# Fitting an antibody to acyl carrier protein

How can one binder cover greasy side chains and also satisfy the acidic groups beside them? Burying a hydrophobic patch is favorable, but a carboxylate shielded from water needs a polar partner. This site on a bacterial acyl carrier protein poses both problems to an antibody Fv. All structures and binding effects here are predicted by computer, not measured.

Target: MMSLEQVFANALGIELATVNDALAYNSIPQWDSVAHMGLIAQLEDAYGMLLDTDDIIDMSSVGKAREILAKYDVVL

Starting antibody: VH: EVQLVESGGGLVQPGGSLRLSCAASGFTYDGYTLHWVRQAPGKGLEWVASIRSVTGHTSYADSVKGRFTISADTSKNTAYLQMNSLRAEDTAVYYCAREERFLLEINGVPKVEMRVYWGQGTLVTVSS VL: DIQMTQSPSSLSASVGDRVTITCRASQSIRSNLAWYQQKPGKAPKLLIYSASSLASGVPSRFSGSRSGTDFTLTISSLQPEDFATYYCQQYSTYPQTFGQGTKVEIK

The predicted pose of the binder on its target:
Amino acid sequence: MMSLEQVFANALGIELATVNDALAYNSIPQWDSVAHMGLIAQLEDAYGMLLDTDDIIDMSSVGKAREILAKYDVVL
Amino acid sequence: EVQLVESGGGLVQPGGSLRLSCAASGFTYDGYTLHWVRQAPGKGLEWVASIRSVTGHTSYADSVKGRFTISADTSKNTAYLQMNSLRAEDTAVYYCAREERFLLEINGVPKVEMRVYWGQGTLVTVSS
Amino acid sequence: DIQMTQSPSSLSASVGDRVTITCRASQSIRSNLAWYQQKPGKAPKLLIYSASSLASGVPSRFSGSRSGTDFTLTISSLQPEDFATYYCQQYSTYPQTFGQGTKVEIK
Repeated sequence: MMSLEQVFANALGIELATVNDALAYNSIPQWDSVAHMGLIAQLEDAYGMLLDTDDIIDMSSVGKAREILAKYDVVL
Repeated sequence: EVQLVESGGGLVQPGGSLRLSCAASGFTYDGYTLHWVRQAPGKGLEWVASIRSVTGHTSYADSVKGRFTISADTSKNTAYLQMNSLRAEDTAVYYCAREERFLLEINGVPKVEMRVYWGQGTLVTVSS
Repeated sequence: DIQMTQSPSSLSASVGDRVTITCRASQSIRSNLAWYQQKPGKAPKLLIYSASSLASGVPSRFSGSRSGTDFTLTISSLQPEDFATYYCQQYSTYPQTFGQGTKVEIK
């Protein structure tokens, strides 16, 4: 299973070393609304689940993503 | 104006093969999932397969796994369903459906909008 | 696999009636449920997504709601053009699955 940080790095086209729990939506130009939906798609495929709308909206940072994925029984 | 057009349906003998196409036009958003959904005569809807444009990830119904292959050629804006080892129970109208999800912001409030577009369907008949 | 049990299988109603169709998931799908309308000889049309969000261009007489694993489509005042079959669909996990459908006949 690919690490959460690697999924973010791949989806946003950024260096793995820059990915930490504080990284947030719109805090860097690579994570905008279009990139967000691409990131959601890659998370869903990497972890074998489909996020509902509230969780897509609430996924405002890498740290929030970790919390949300736990709700879907994803073990990181 | 957006449009999806299925083609490739027809009459085929059991054990035969067909390739369905779903040609897309007028779409400007590339983040989509393409689904094949079938409907046997007089019956309900059955999901068959999906392919995600961003990742190329595919998923299949158990009833078709190992026999059907979904694919996409983004340069032609076309998705395909290769159907092998066809059985009488595969007889159905096959629809392609394009699912798009958008993150929008209205007065500072984020919202996800979903749109699903459907083609007209193409009939596949598997009969001796 | 998640089974979607839809009821009733058919109903007859008059123009102006309030119509309610239900769909129950065999396990949690959160709010990942869509409602579709299908008229004879036509492709399905999305009415509701995320259990309660109205799709673009769909009349406001259509609404959706959720209570746990029970989902409801409501038509507040049935119109002649609402004669159709209605399907729920879960998209929480693969394989995605549809209910068996509810045929609505206008009397």

Numbering is sequential along each chain. Antibody residues are marked heavy or light, and all others belong to the target. Each candidate is built from and compared with the reference, the best design so far.

## Heavy T55->I / heavy R101->Y

Q: What happens when CDR-H2 and CDR-H3 take less polar side chains?

A: Predicted affinity falls sharply. In the reference, heavy T55 hydrogen-bonds to D45, while heavy R101 lies against M37 and forms a salt bridge with E44. The candidate cannot be placed reliably, so its contacts are unknown, but isoleucine cannot make that hydrogen bond, nor tyrosine that salt bridge.

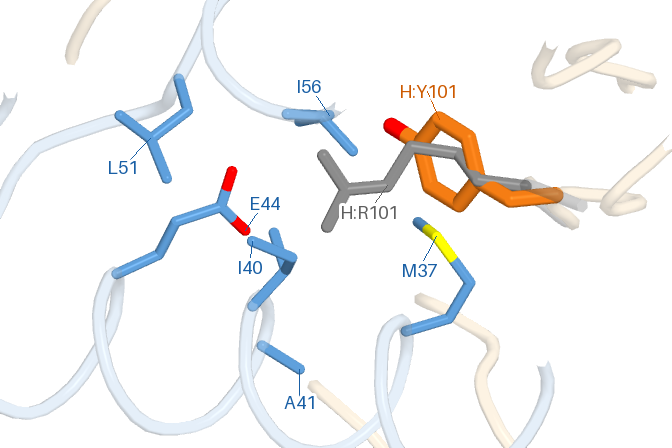
Heavy R101->Y, overlaid on the earlier pose near M37 and E44, with the old side chain gray, the new one orange and target residues blue. Each close-up shows one of several predicted models, with close polar atoms joined by dashes; the text counts only contacts that most of the models share.

## Heavy V112->L / light R30->G

Q: How does enlarging a CDR-H3 residue while removing a CDR-L1 side chain affect binding?

A: Predicted binding is essentially unchanged. Heavy L112 keeps valine's contacts with T53, I56 and I57 and adds M37. Light G30 gives up arginine's contacts with K71 and Y72 and only grazes D52. The effects may be small or may cancel.

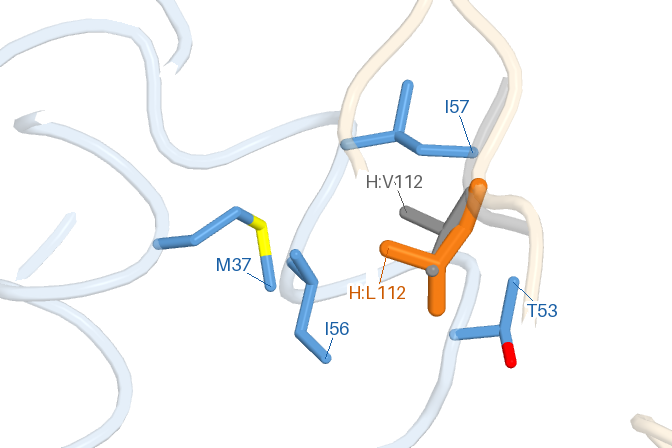
Heavy V112->L beside M37, T53, I56 and I57.

## Heavy H57->K / heavy M114->L

Q: What do lysine in CDR-H2 and leucine in CDR-H3 bring?

A: Predicted affinity increases, and this becomes the reference. Histidine only rested against D45, whereas heavy K57 also hydrogen-bonds to its backbone. A flexible cation plausibly suits this acidic spot. Heavy 114 makes no lasting target contact in either form, though an indirect contribution remains possible.

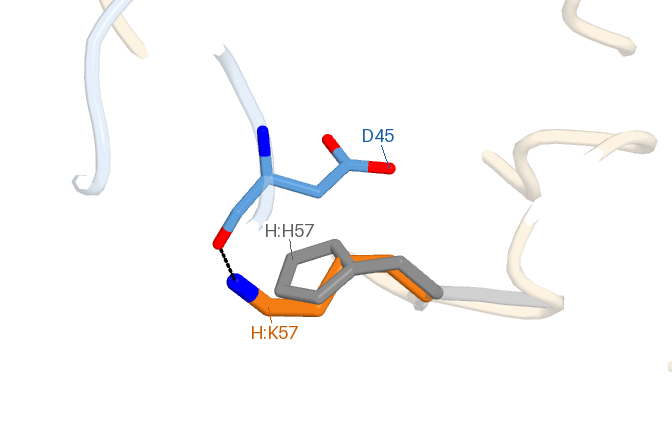
Heavy H57->K beside D45.

## Heavy F102->Y

Q: Does a hydroxyl on this CDR-H3 ring matter?

A: The substitution is predicted to be neutral. Both rings merely brush M37, and the hydroxyl finds no target partner.

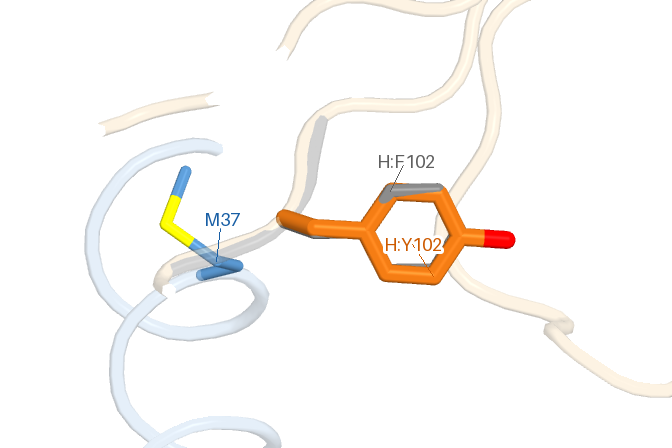
Heavy F102->Y near M37.

## Heavy R52->Y / heavy R101->S

Q: What follows from replacing arginines in CDR-H2 and CDR-H3?

A: Predicted binding is greatly reduced. Heavy R52 forms salt bridges with E44 and D45, but tyrosine retains only the packing against A41. Heavy S101 loses its E44 bridge and scarcely reaches M37. A new bridge from heavy K57 to D45 apparently cannot compensate.

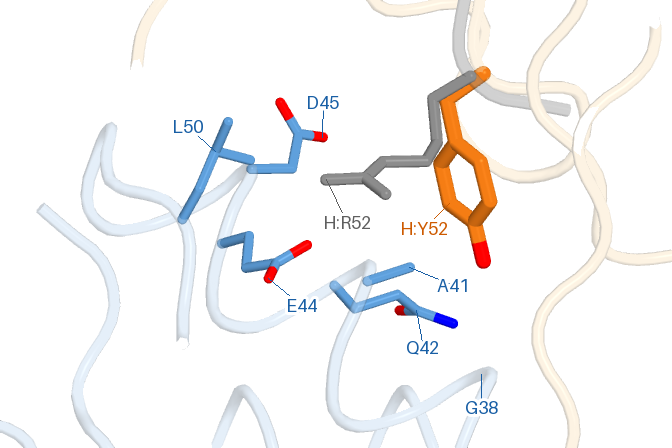
Heavy R52->Y near A41, E44 and D45.

## Heavy R101->L / light S92->V

Q: How do aliphatic residues fare at these CDR-H3 and CDR-L3 positions?

A: The pair is predicted to be strongly deleterious. Heavy L101 still meets M37 but cannot pair with E44, while light 92 only skims L50 before and after. The missing charge is the likelier cause.

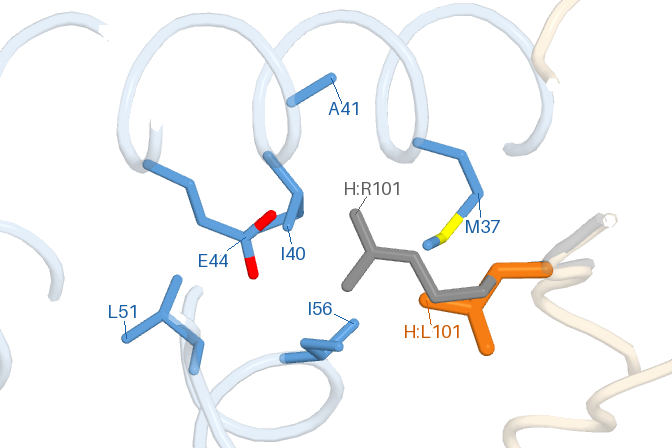
Heavy R101->L near M37 and E44.

## Light R30->N

Q: What does a shorter, uncharged residue do in CDR-L1?

A: Predicted affinity holds steady. Asparagine stays against D52 but loses Y72 and the hydrogen bond to the K71 backbone, suggesting that those contacts add little.

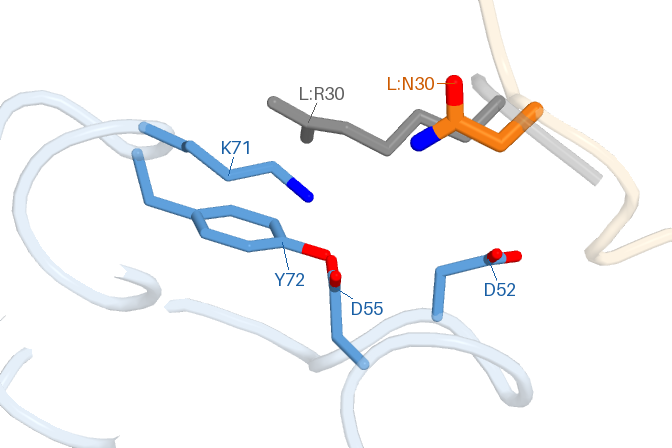
Light R30->N near D52, K71 and Y72.

## Heavy P110->R / light S31->R

Q: What comes of adding arginines to CDR-H3 and CDR-L1?

A: Predicted binding stays about the same. Heavy R110 keeps proline's I57 contact, hydrogen-bonds to that residue's backbone and reaches Y25. Light 31, formerly just brushing D52, now forms a salt bridge with D54. The cost of ordering and desolvating flexible side chains may offset these gains.

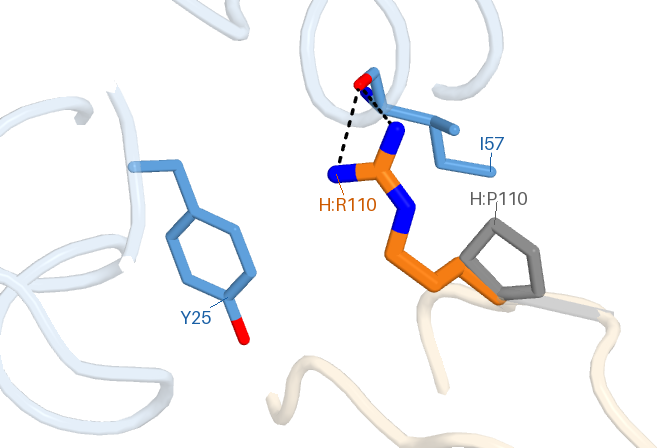
Heavy P110->R beside Y25 and I57.

## Heavy R101->E / light S92->T

Q: What is the effect of a charge reversal in CDR-H3 with an extra methyl in CDR-L3?

A: Predicted affinity decreases steeply. Heavy E101 still touches M37, but a like charge now faces E44 in place of the salt bridge. The resulting repulsion probably outweighs the backbone hydrogen bond that light T92 gains with L50.

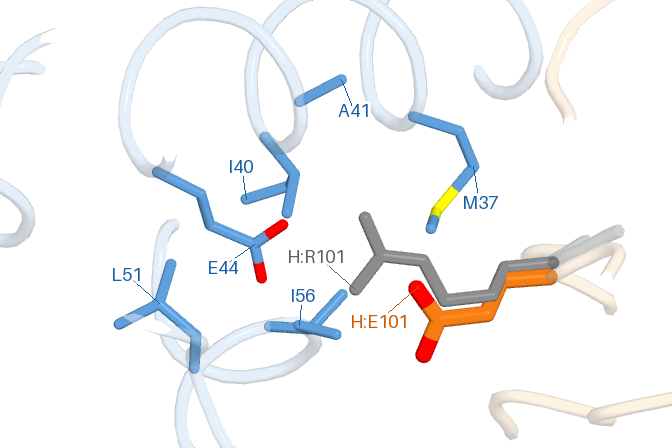
Heavy R101->E near M37 and E44.

## Heavy F102->V / heavy V112->M

Q: How does CDR-H3 respond to these hydrophobic exchanges?

A: They are predicted to be neutral together. Heavy 102 loses its marginal M37 contact, and heavy M112 keeps T53 and I57 but not I56. This patch seems to accept several nonpolar shapes.

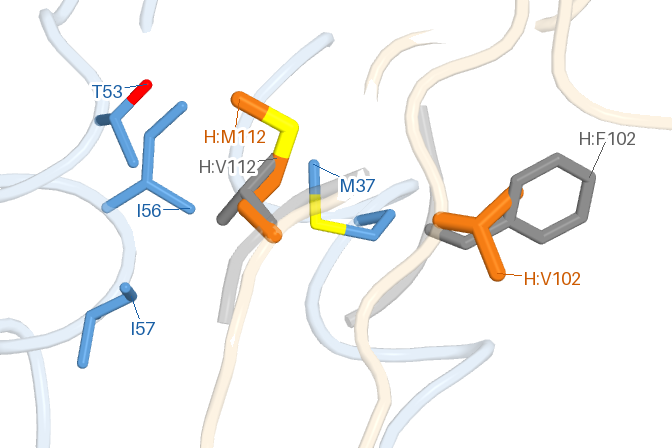
Heavy V112->M and heavy F102->V near M37, T53, I56 and I57.

## Light R30->I / light S50->N

Q: What happens with isoleucine in CDR-L1 and asparagine in CDR-L2?

A: The pair is predicted to impair binding. Light I30 keeps only D52, as asparagine did there without penalty. Light N50 preserves serine's hydrogen bond to T53 and adds packing. These contacts leave the decline unexplained, though a greasy group beside D52 or crowding at T53 could contribute.

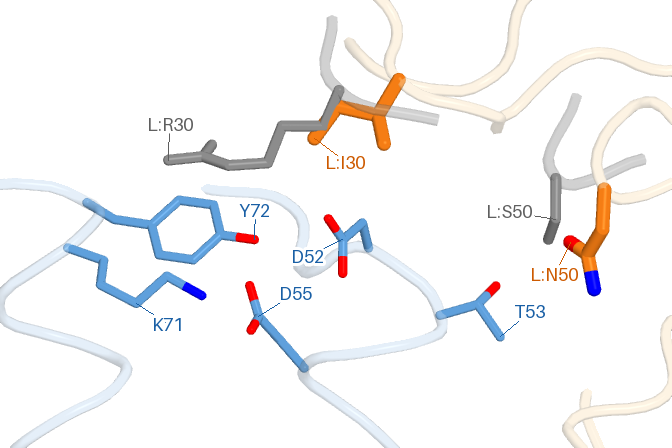
Light R30->I and light S50->N near D52, T53, K71 and Y72.

## Heavy F102->L / heavy L103->I

Q: Does the shape of these CDR-H3 neighbors matter?

A: Predicted affinity falls. Heavy L103 nestles among Y25, S33, H36 and M37, whereas isoleucine, branching nearer the backbone, touches only M37 and I57. Heavy 102 loses its faint M37 contact, but that was tolerated earlier, making heavy 103 the likelier cause.

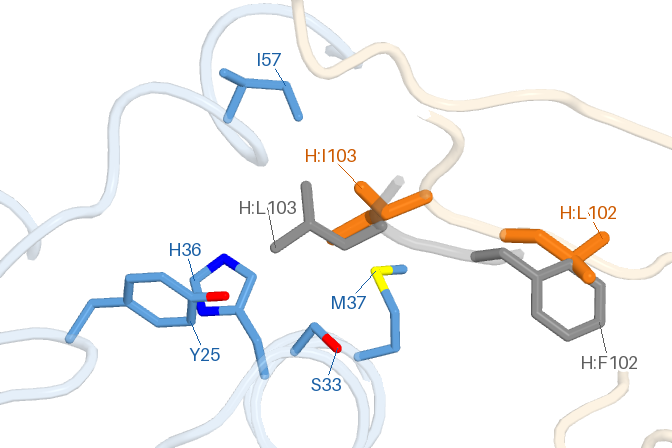
Heavy L103->I and heavy F102->L near Y25, S33, H36, M37 and I57.

## Heavy R52->W / light R30->H

Q: How do aromatic rings compare with arginines in CDR-H2 and CDR-L1?

A: Predicted binding is much reduced. Heavy W52 covers A41 and D45 but forfeits both salt bridges, and light H30 retains only Y72. Since light 30 can lose its arginine without penalty, the heavy substitution probably dominates, even though heavy K57 again pairs with D45.

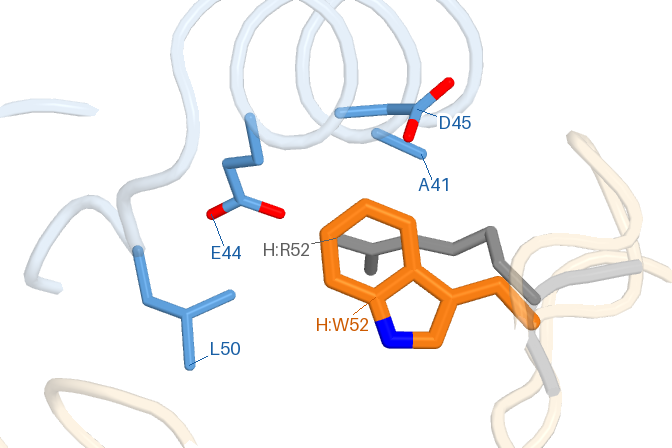
Heavy R52->W near A41, E44 and D45.

## Heavy V54->Y / light Q96->E

Q: What results from a ring in CDR-H2 and an acid in CDR-L3?

A: The combination is predicted to be deleterious. Heavy 54 trades its Q42 contact for G38, while light 96 remains barely in reach of L50. Either awkward bulk or negative charge near an acidic target could be responsible.

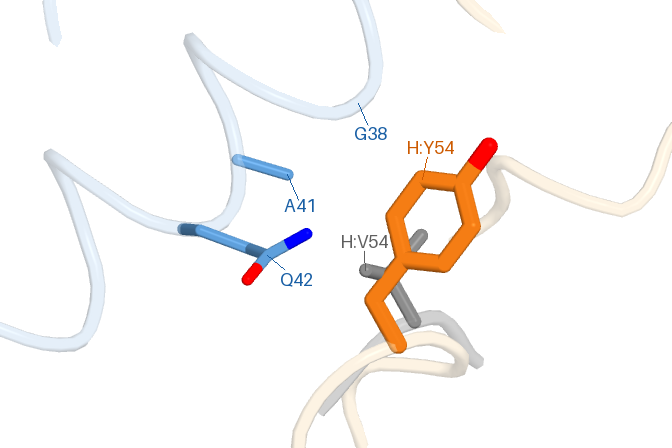
Heavy V54->Y near G38, A41 and Q42.

## Heavy G31->I

Q: What does a branched side chain do in CDR-H1?

A: It is predicted to improve binding, and the candidate becomes the reference. Glycine made no persistent contact, but isoleucine settles against V34, M37 and G38, and heavy V54 gains A41. This lone substitution probably helps by covering exposed nonpolar helix surface.

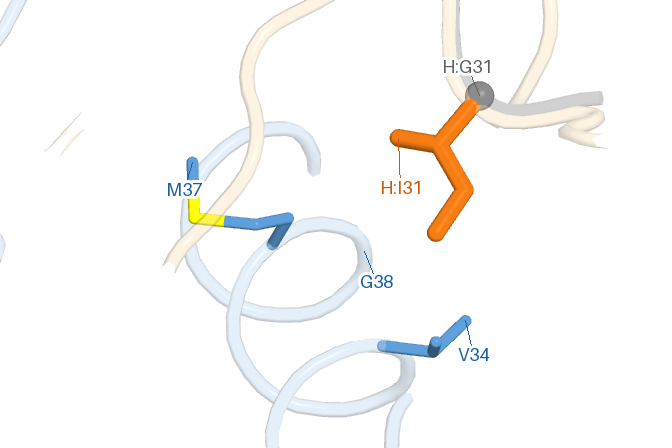
Heavy G31->I beside V34, M37 and G38.

## Heavy N107->D

Q: Does a negative charge matter at this CDR-H3 position?

A: Predicted binding is effectively unchanged. Neither residue engages the target steadily, so the charge is probably too distant to count.

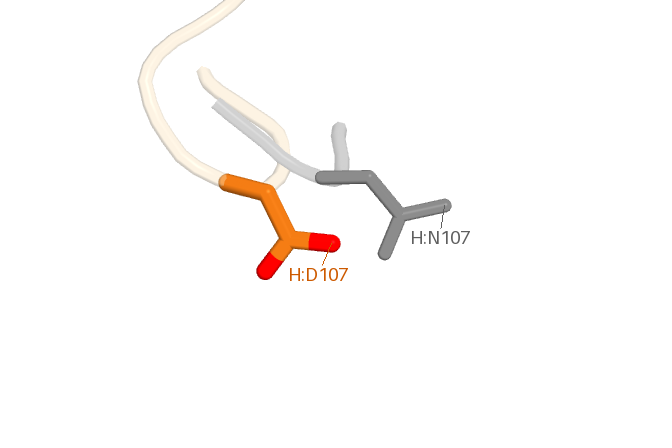
Heavy N107->D, with no target residue near enough to show.

## Heavy K111->Y / light Q96->F

Q: What do aromatic residues contribute in CDR-H3 and CDR-L3?

A: Predicted affinity rises, giving a new reference. Light F96 packs against L50, where glutamine had no stable contact, while heavy 111 only grazes I57 in either form. Burying L50 is a plausible explanation, although neither substitution is tested alone.

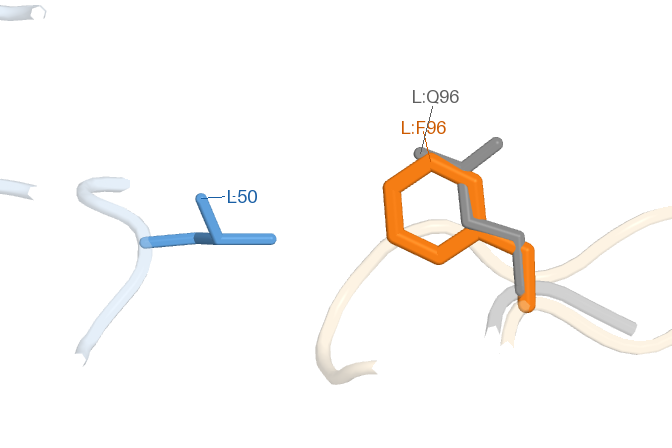
Light Q96->F beside L50.

## What this target asks of a binder

The best design carries heavy G31->I / heavy H57->K / heavy K111->Y / heavy M114->L / light Q96->F. Its predicted binding is greatly improved over the start, and its interface is modelled with confidence.

Final antibody: VH: EVQLVESGGGLVQPGGSLRLSCAASGFTYDIYTLHWVRQAPGKGLEWVASIRSVTGKTSYADSVKGRFTISADTSKNTAYLQMNSLRAEDTAVYYCAREERFLLEINGVPYVELRVYWGQGTLVTVSS VL: DIQMTQSPSSLSASVGDRVTITCRASQSIRSNLAWYQQKPGKAPKLLIYSASSLASGVPSRFSGSRSGTDFTLTISSLQPEDFATYYCQQYSTYPFTFGQGTKVEIK

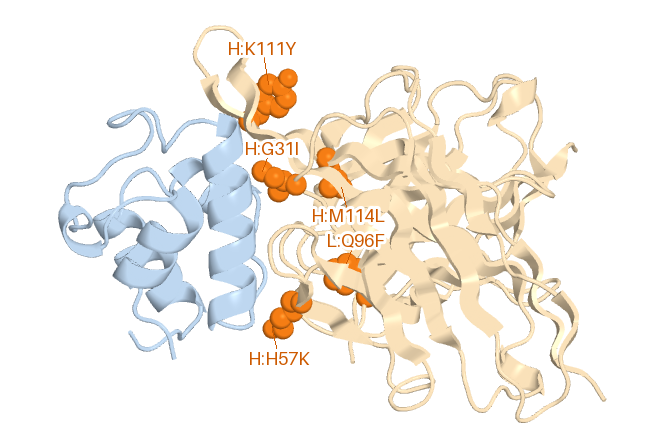
The final complex, with the target pale blue, the antibody pale orange and substituted side chains as orange spheres.

The predictions favor positive charge facing E44 and D45: arginines at heavy 52 and 101, supported by hydrogen bonds from heavy T55 and heavy K57. Every candidate lacking either arginine loses much predicted affinity, although each also carries a second substitution.

Around these charges, they favor well-fitted hydrophobic side chains: heavy I31 on M37 and G38, heavy V54 on A41 and Q42, heavy L103 among Y25, S33, H36 and M37, and light F96 joining light Y94 on L50. Heavy 112 appears to accept valine, leucine or methionine, and heavy 102 and 107 seem permissive.

Above all, the predictions argue against neutralizing or reversing the charges opposite E44 and D45. More tentatively, they discourage isoleucine at heavy 103, tyrosine at heavy 54, glutamate at light 96, and combining light I30 with light N50.